User: How can a small helical binder cover a site that mixes oily methionine, proline and aromatic side chains with charged groups and exposed loop backbone? The target is a DUF4440 domain-containing protein from an unclassified Bradyrhizobium.

Target sequence: MRNLAAAMTIVISLSAPALAQKAEIDANNAKWLELFNKGDFSGIASLYSADAIALPPGSSMVQGRTAIEAMWKSMAEQVTDPKLTTLDVKPLGSSAAREIGTFILKTKGASPQEVTGKYVVVWEKVGEDWKLTTDIWNDGK

Starting minibinder, 82 residues: MFFGFFMGLYEDRLDEYAKNKGGIPEEEVEFRFYDFMNVMVSKNRRLKRLLKRFKKRQEREGKFNRRRAKRFMRRMARIAEQ

Computed backbone of the complex, before any changes:
């Protein structure tokens, strides 16, 4: 019993930080989708750190929550129905992680066009919260 | 901000149609082009006006031409960046 408890503790300890990071990132991605669909772009900006940087394709760097809010509001004028799929989460210590994923969006209109792409984001723990600090994406090609 | 990105993406889509990858009739290609463009210009009166003029010119000239549409999209992207 004591040896089984120690073995289980060691296994739990080795995997628990990675599982906690993944769970927080999954929850934040689900929140991002919810907020986008509601048109709550200030809510989306709050998922980013105060000094976050976004690197949209074919555009200048976007820095800070105010500019990131405006960026997503502008995107939502052309697209809807986002889907996010996490492909990989790599811990970078206990307070940071890199996520790679893909997205699918649809253009608005009578004949929506599917837009696919891929992203890399860096998450950092700020206080008790996990925040996006760097966010880059491009198309699926 | 994103206008150029969407123009580049759709330019690739028109190239795919030119290679007959989807088997899409030319009338449907034309419909999808204008549907997409109307969404993209919806918040910009100047771009709306340019699209309306382009459409009238194409109708007068008798058929939708994908090469002309791609050139028009690139022109629109430049104008949108100004």
């Amino acid at each position: 019993m004591r040896n089984l408890a120690a073995a289980m503790t060691i296994v739990i300890s080795l995997s628990a930080p990675a599982l906690a990071q993944k769970a927080e990132i999954d929850a934040n991605n689900a929140k991002w989708l919810e907020l986008f669909n509601k048109g709550d772009f200030s809510g989306i900006a709050s998922l980013y750190s105060a000094d976050a940087i976004a690197l949209p394709p074919g555009s200048s760097m976007v820095q800070g929550r105010t500019a990131i809010e405006a960026m997503w509001k502008s995107m939502a004028e052309q697209v809807t129905d986002p889907k996010l799929t996490t492909l990989d989460v790599k811990p970078l210590g206990s307070s940071a992680a890199r996520e790679i994923g893909t997205f699918i969006l649809k253009t608005k209109g009578a004949s929506p066009q599917e837009v696919t792409g891929k992203y890399v984001v860096v998450w950092e723990k700020v206080g008790e919260d996990w925040k996006l600090t760097t966010d880059i994406w491009n198309d699926g090609k | 901000m994103f206008f150029g990105f969407f123009m580049g993406l759709y330019e690739d889509r028109l190239d795919e149609y030119a290679k007959n990858k989807g088997g899409i009739p030319e009338e449907e290609v034309e419909f999808r082009f204008y549907d997409f463009m109307n969404v993209m210009v919806s918040k910009n009166r100047r771009l709306k006006r340019l699209l309306k003029r382009f459409k009238k010119r194409q109708e007068r000239e008798g058929k939708f031409n994908r090469r002309r549409a791609k050139r028009f999209m690139r022109r629109m992207a430049r104008i949108a960046e100004q």

Model: It has to bury nonpolar surface while leaving polar groups with water or a suitable partner. All structures and outcomes discussed here come from computation, with no experimental measurement. Each candidate is built on the running best and compared with it, beginning with your starting design.

User: What does F5W do in the binder's first helix?

Model: It is predicted to bind far more tightly and becomes the running best. Binder Phe5 touches only target Pro57, whereas Trp5 also reaches target Phe103, Val115, Trp137 and Asp139. The larger indole probably fills space that a phenyl ring leaves open. Binder Val39 also gains contact with target Gln78.

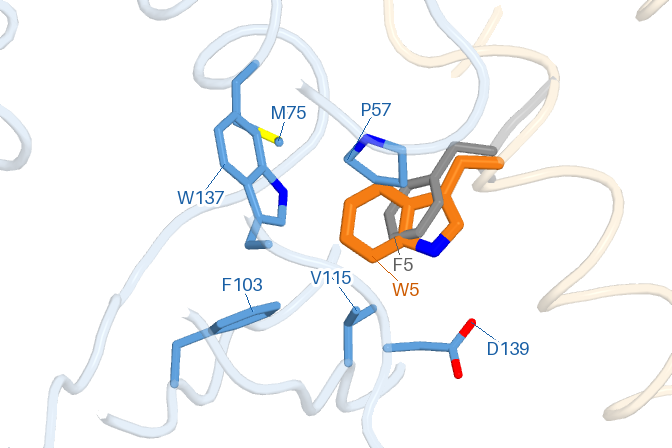
F5W, with the old side chain gray, the new one orange, and target Pro57, Met75, Phe103, Val115, Trp137 and Asp139 blue. Throughout, dashed lines are the polar contacts of just the one model drawn; the text goes by what most predictions agree on, which may be fewer bonds.

User: How about W5L/L9Y, both in that helix?

Model: This candidate underperforms badly in silico. It gives up the indole and replaces binder Leu9, which lies against target Asp139, with a bulkier ring. No reliable binding arrangement emerges, so there are no new contacts to interpret.

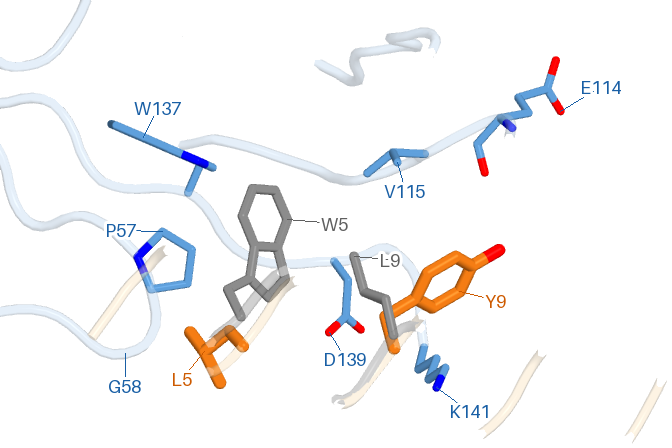
W5L/L9Y laid onto the earlier design's pose, near target Pro57, Val115, Trp137 and Asp139.

User: And W5V alone?

Model: It is computed to be strongly unfavorable. The binder cannot be placed with confidence, and here position 5 alone is responsible. Valine is presumably too short to span the target from Pro57 to Trp137, and its branching suits a helix poorly. Trp5 stays.

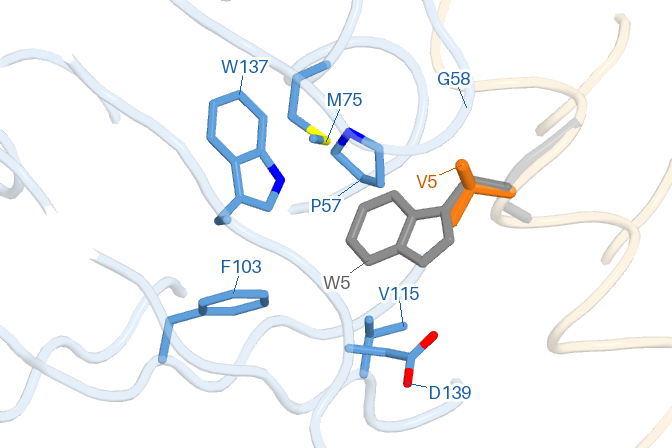
W5V laid onto the earlier design's pose, among target Pro57, Phe103, Val115 and Trp137.

User: What happens with Y10F/D12R, further along the first helix?

Model: The pair outperforms the running best in silico, and both mutations carry forward. Binder Phe10 rests on target Gln113 as the tyrosine does. Binder Asp12 pairs with target Lys141, while Arg12 forms a salt bridge with target Asp139. Since Asp12 sits near that same carboxylate in the starting design, the reversal may turn repulsion into attraction, though neither mutation is isolated. Binder Trp5 also gains contact with target Met75 and a hydrogen bond to Asp139.

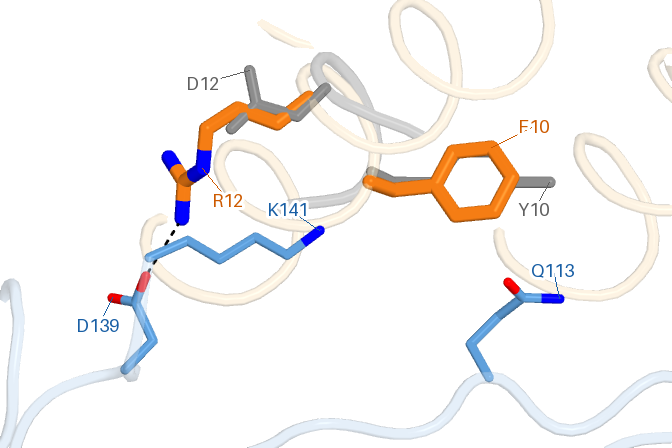
Y10F/D12R beside target Gln113, Asp139 and Lys141.

User: What about W5H/L9R?

Model: Predicted binding is much weaker, with no trustworthy pose. Histidine offers a smaller, more polar ring than binder Trp5, and arginine puts a charge where binder Leu9 meets target Val115 and Asp139. Either could spoil the nonpolar packing.

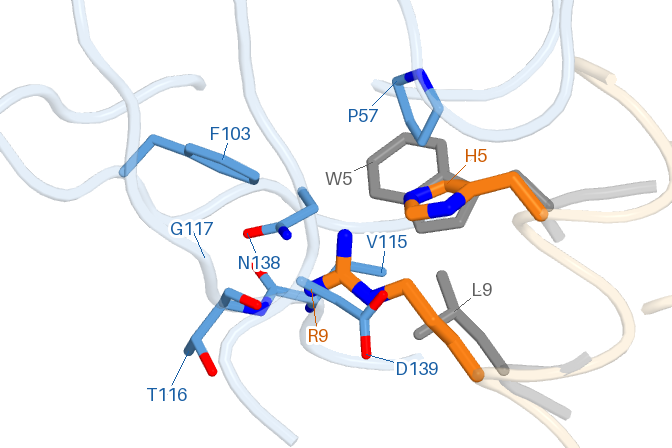
W5H/L9R laid onto the earlier design's pose, near target Pro57, Phe103, Val115 and Asp139.

User: How does R12D/R32E fare, with a mutation in each of the first two helices?

Model: It underperforms in silico. Binder residue 12 switches its salt bridge from target Asp139 back to Lys141, while residue 32 only grazes target Ser111 and Gln113 with either charge. Hydrogen bonds from binder Trp5 to target Asp139 and from binder Tyr17 to target Gln113 disappear. This fits a preference for Arg12, although R32E may contribute.

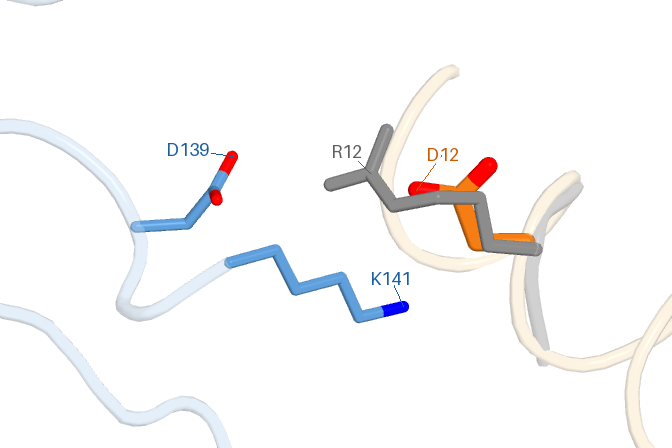
R12D with target Asp139 and Lys141.

User: What is the effect of F10E?

Model: The mutation is computed to be unfavorable. Binder Phe10 lies against target Gln113, but glutamate finds no lasting partner. Binder Arg13 picks up packing against that glutamine, apparently too little to replace a flat ring.

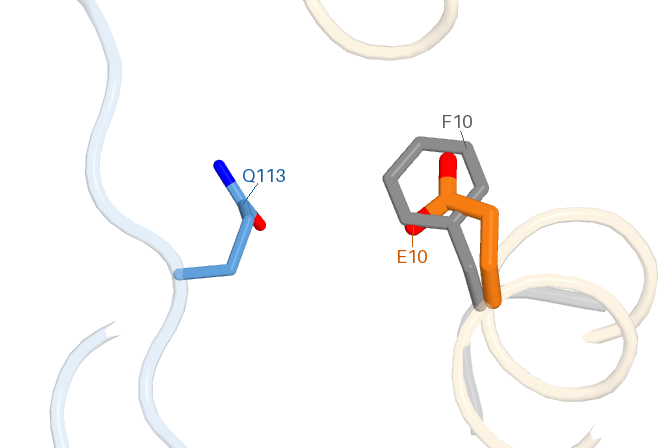
F10E next to target Gln113.

User: And L9I/M40S?

Model: This candidate is predicted to bind more tightly and takes over as the running best. Binder Ile9 keeps leucine's contact with target Val115 and drops the one with Asp139. In the binder's second helix, Ser40 hydrogen-bonds to target Gln78, which Met40 simply leans on. Less hydrocarbon beside a carboxylate and a polar partner for an amide could each help, but their shares cannot be separated.

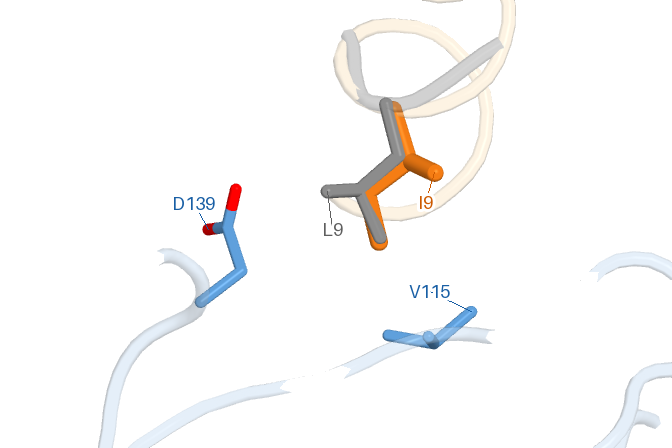
L9I with target Val115 and Asp139.

User: What comes of W5F/R13F?

Model: It underperforms by a wide margin in silico. Binder Phe5 retains target Pro57, Met75 and Phe103 but loses Val115, Trp137 and Asp139, and it has no ring NH to donate. In the same helix, Arg13 hydrogen-bonds to target Gln113 and the Glu114 backbone, whereas Phe13 makes no stable contact. Binder Phe10 and Tyr17 also let go of Gln113, and a new hydrogen bond to it from binder Arg32 seems not to compensate.

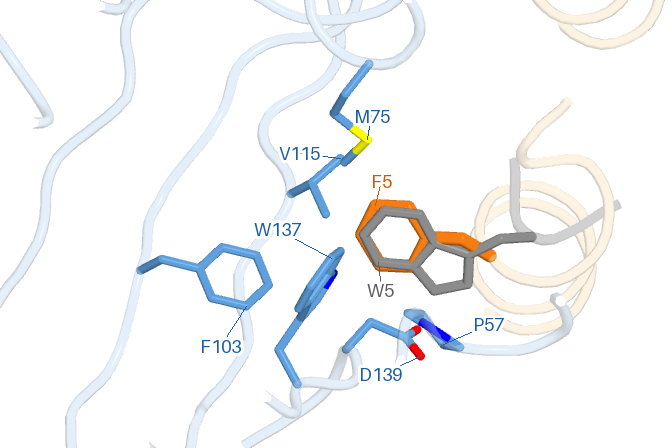
W5F among target Pro57, Met75, Phe103, Val115, Trp137 and Asp139.

User: And F2Q/R13F?

Model: The combination is computed to be highly unfavorable. In the binder's N-terminal loop, Phe2 contacts target Pro56, Met71, Ser74, Met75 and Trp137. Gln2 loses Ser74 and Trp137, and its amide probably suits this oily patch poorly. Binder Phe13 merely brushes target Gln113. The binder also shifts, with its Met1 losing target Ser59 and Met71 and its Tyr17 losing Gln113, so the cause may be spread out.

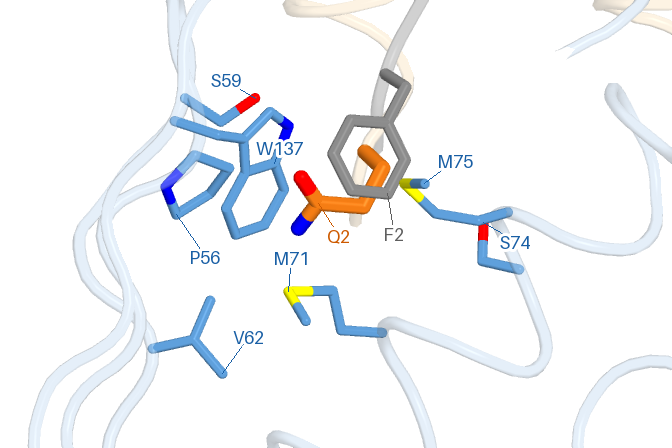
F2Q near target Pro56, Met71, Ser74, Met75 and Trp137.

User: What does M1Q/F6Y do?

Model: It is predicted to bind far more weakly. Binder Gln1 keeps the backbone hydrogen bond to target Ser59 but loses the one to Ser74, along with methionine's packing against Met71. In the first helix, binder Tyr6 holds target Gln78 and Val79 but lacks phenylalanine's contact with Met75, and binder Trp5 loses target Val115. Both mutations add polarity near target methionines, a plausible cost.

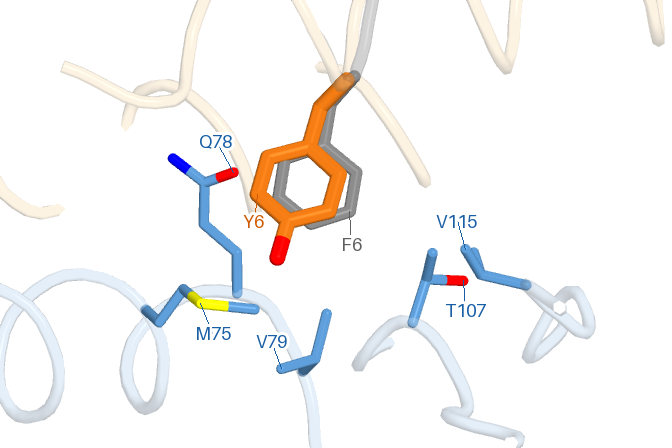
F6Y beside target Met75, Gln78, Val79 and Val115.

User: How about M1L/R13Y?

Model: In silico, it greatly underperforms the running best. Binder Leu1 still engages target Ser59 and Met71, though its backbone bond to Ser74 is gone. Binder Tyr13 hardly reaches target Gln113 and makes none of arginine's hydrogen bonds. Binder Tyr17, Phe36 and Val39 lose target Gln113, Thr107 and Gln78, respectively. Removing Arg13 looks like the larger chemical change, but M1L may share the cost.

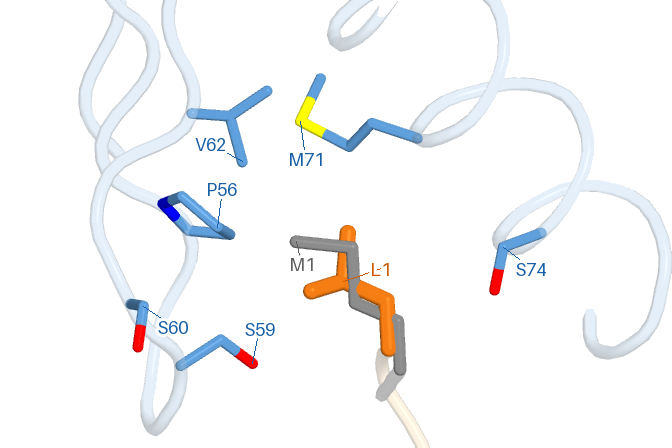
M1L near target Pro56, Ser59, Met71 and Ser74.

User: What about D35Y, in the second helix?

Model: This mutation is computed to be very unfavorable. Binder Asp35 nestles against target Gly109 and Ala110 and hydrogen-bonds to the backbone of Ala110 and Ser111. With tyrosine, no dependable pose is found. A compact carboxylate suits a loop's backbone NH groups, and a bulky phenol probably cannot take its place.

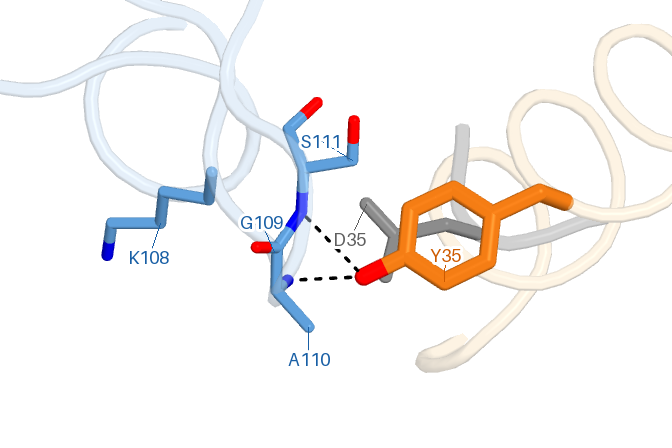
D35Y at target Lys108, Gly109, Ala110 and Ser111.

User: How does F6L/F10Q compare?

Model: Much weaker binding is predicted. Binder Leu6 keeps target Gln78 and Val79 but misses Met75, and binder Gln10 lacks the ring's steady contact with target Gln113. Binder Arg13 now touches Gln113 without hydrogen-bonding to it, while binder Val39 and Lys43 leave target Gln78 and Glu77. A new contact between binder Met1 and target Val62 apparently cannot offset the lost rings.

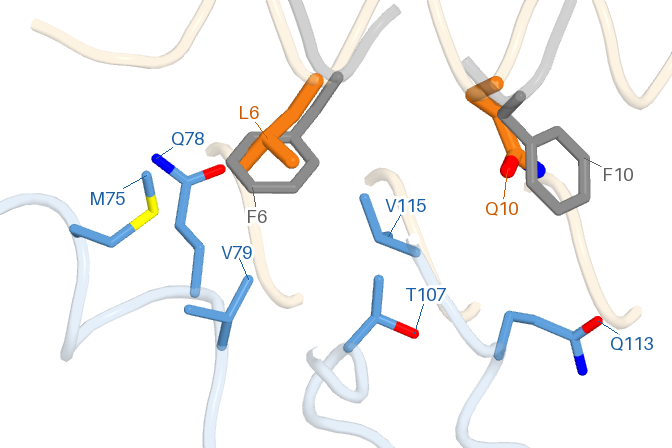
F6L/F10Q with target Met75, Gln78, Val79 and Gln113.

User: And F6L by itself?

Model: It underperforms in silico, though less severely than the pair. Binder Leu6 again misses target Met75, while binder Phe2 loses target Ser74 and binder Val39 loses Gln78. Phenylalanine's shape seems to matter at position 6, and the comparison suggests that F10Q adds a penalty of its own.

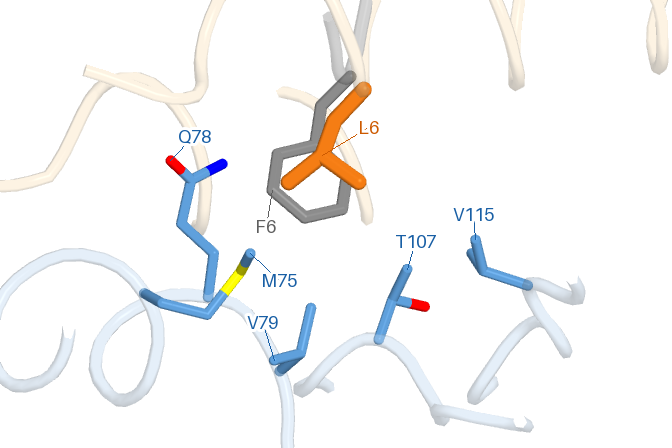
F6L beside target Met75, Gln78 and Val79.

User: What happens with R13Q/E28V?

Model: The computed effect is strongly unfavorable. Binder Gln13 preserves the hydrogen bond to the target's Glu114 backbone but not the one to Gln113. In the second helix, binder Glu28 only skims target Ser111, and Val28 has no consistent partner. Binder Phe10 and Tyr17 lose Gln113 as Arg32 moves against it, and binder Phe36 loses target Thr107. Arginine's reach may organize this region, although E28V could also matter.

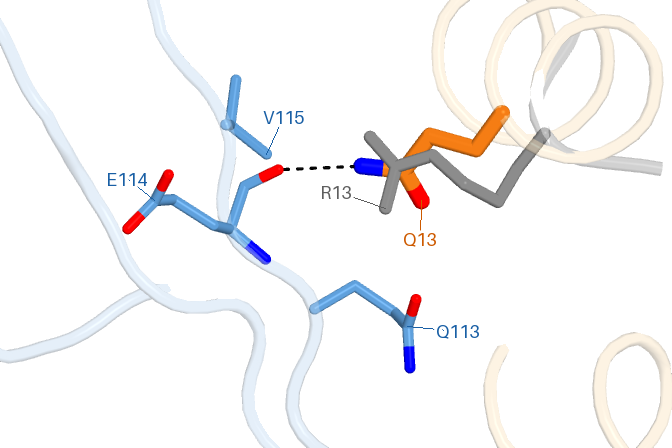
R13Q with target Gln113, Glu114 and Val115.

User: What does F36H do in the second helix?

Model: It is predicted to bind more weakly. Binder Phe36 sits against target Thr107, a contact the smaller, more polar histidine does not sustain. Binder Phe10 and Val39 lose their packing on target Gln113 and Gln78, and binder Arg13 loses its bond to Gln113, so the phenyl ring may help seat both helices.

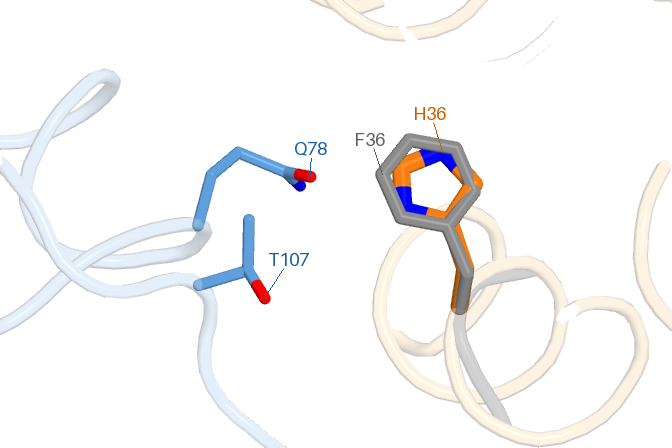
F36H near target Gln78 and Thr107.

User: And W5F/K43G?

Model: This candidate underperforms heavily in silico. Binder Phe5 touches only target Pro57 and Asp139, without the indole's hydrogen bond. In the loop after the second helix, binder Gly43 gives up lysine's contact with target Glu77. Binder Arg12 gains target Lys141, but binder Met1 and Phe36 lose target Ser59 and Thr107. The result matches the other replacements of Trp5, though the share due to K43G is unknown.

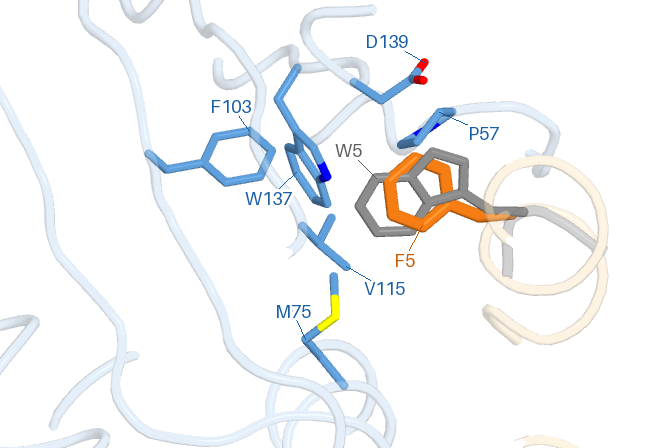
W5F with target Pro57, Phe103, Trp137 and Asp139.

User: Which design ranks highest overall?

Model: The one carrying F5W/L9I/Y10F/D12R/M40S, which is predicted to bind far more tightly than the start and has a confidently modelled interface.

Its sequence: MFFGWFMGIFERRLDEYAKNKGGIPEEEVEFRFYDFMNVSVSKNRRLKRLLKRFKKRQEREGKFNRRRAKRFMRRMARIAEQ

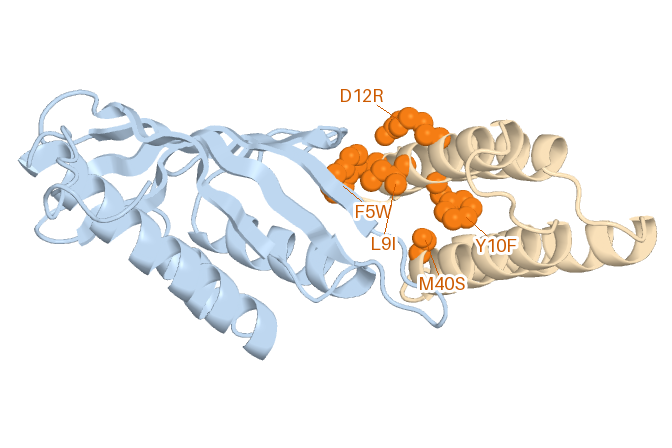
The whole final complex, with the target pale blue, the binder pale orange and the side chains that differ from the start as orange spheres.

User: So what does this target want from a binder?

Model: The predictions most clearly favor tryptophan at binder position 5, where it spans the target's nonpolar patch around Pro57, Phe103 and Trp137 and hydrogen-bonds to Asp139. They favor phenylalanine at binder positions 6, 10 and 36, against target Met75, Gln113 and Thr107, respectively, and aspartate at 35 for the backbone of target Ala110 and Ser111. Single mutations support each of these.

Paired mutations give less direct support for the rest. They point to nonpolar side chains at binder positions 1 and 2 near target Met71, and isoleucine at 9 against target Val115. At the polar rim, they favor binder Arg12 for target Asp139, binder Arg13 for target Gln113 and Glu114, and binder Ser40 for target Gln78.

The predictions argue against shrinking the binder's Trp5, making its contacting phenylalanines smaller or more polar, placing an acid at position 12, or exchanging the hydrogen-bonding side chains at 13 and 35 for aromatic rings.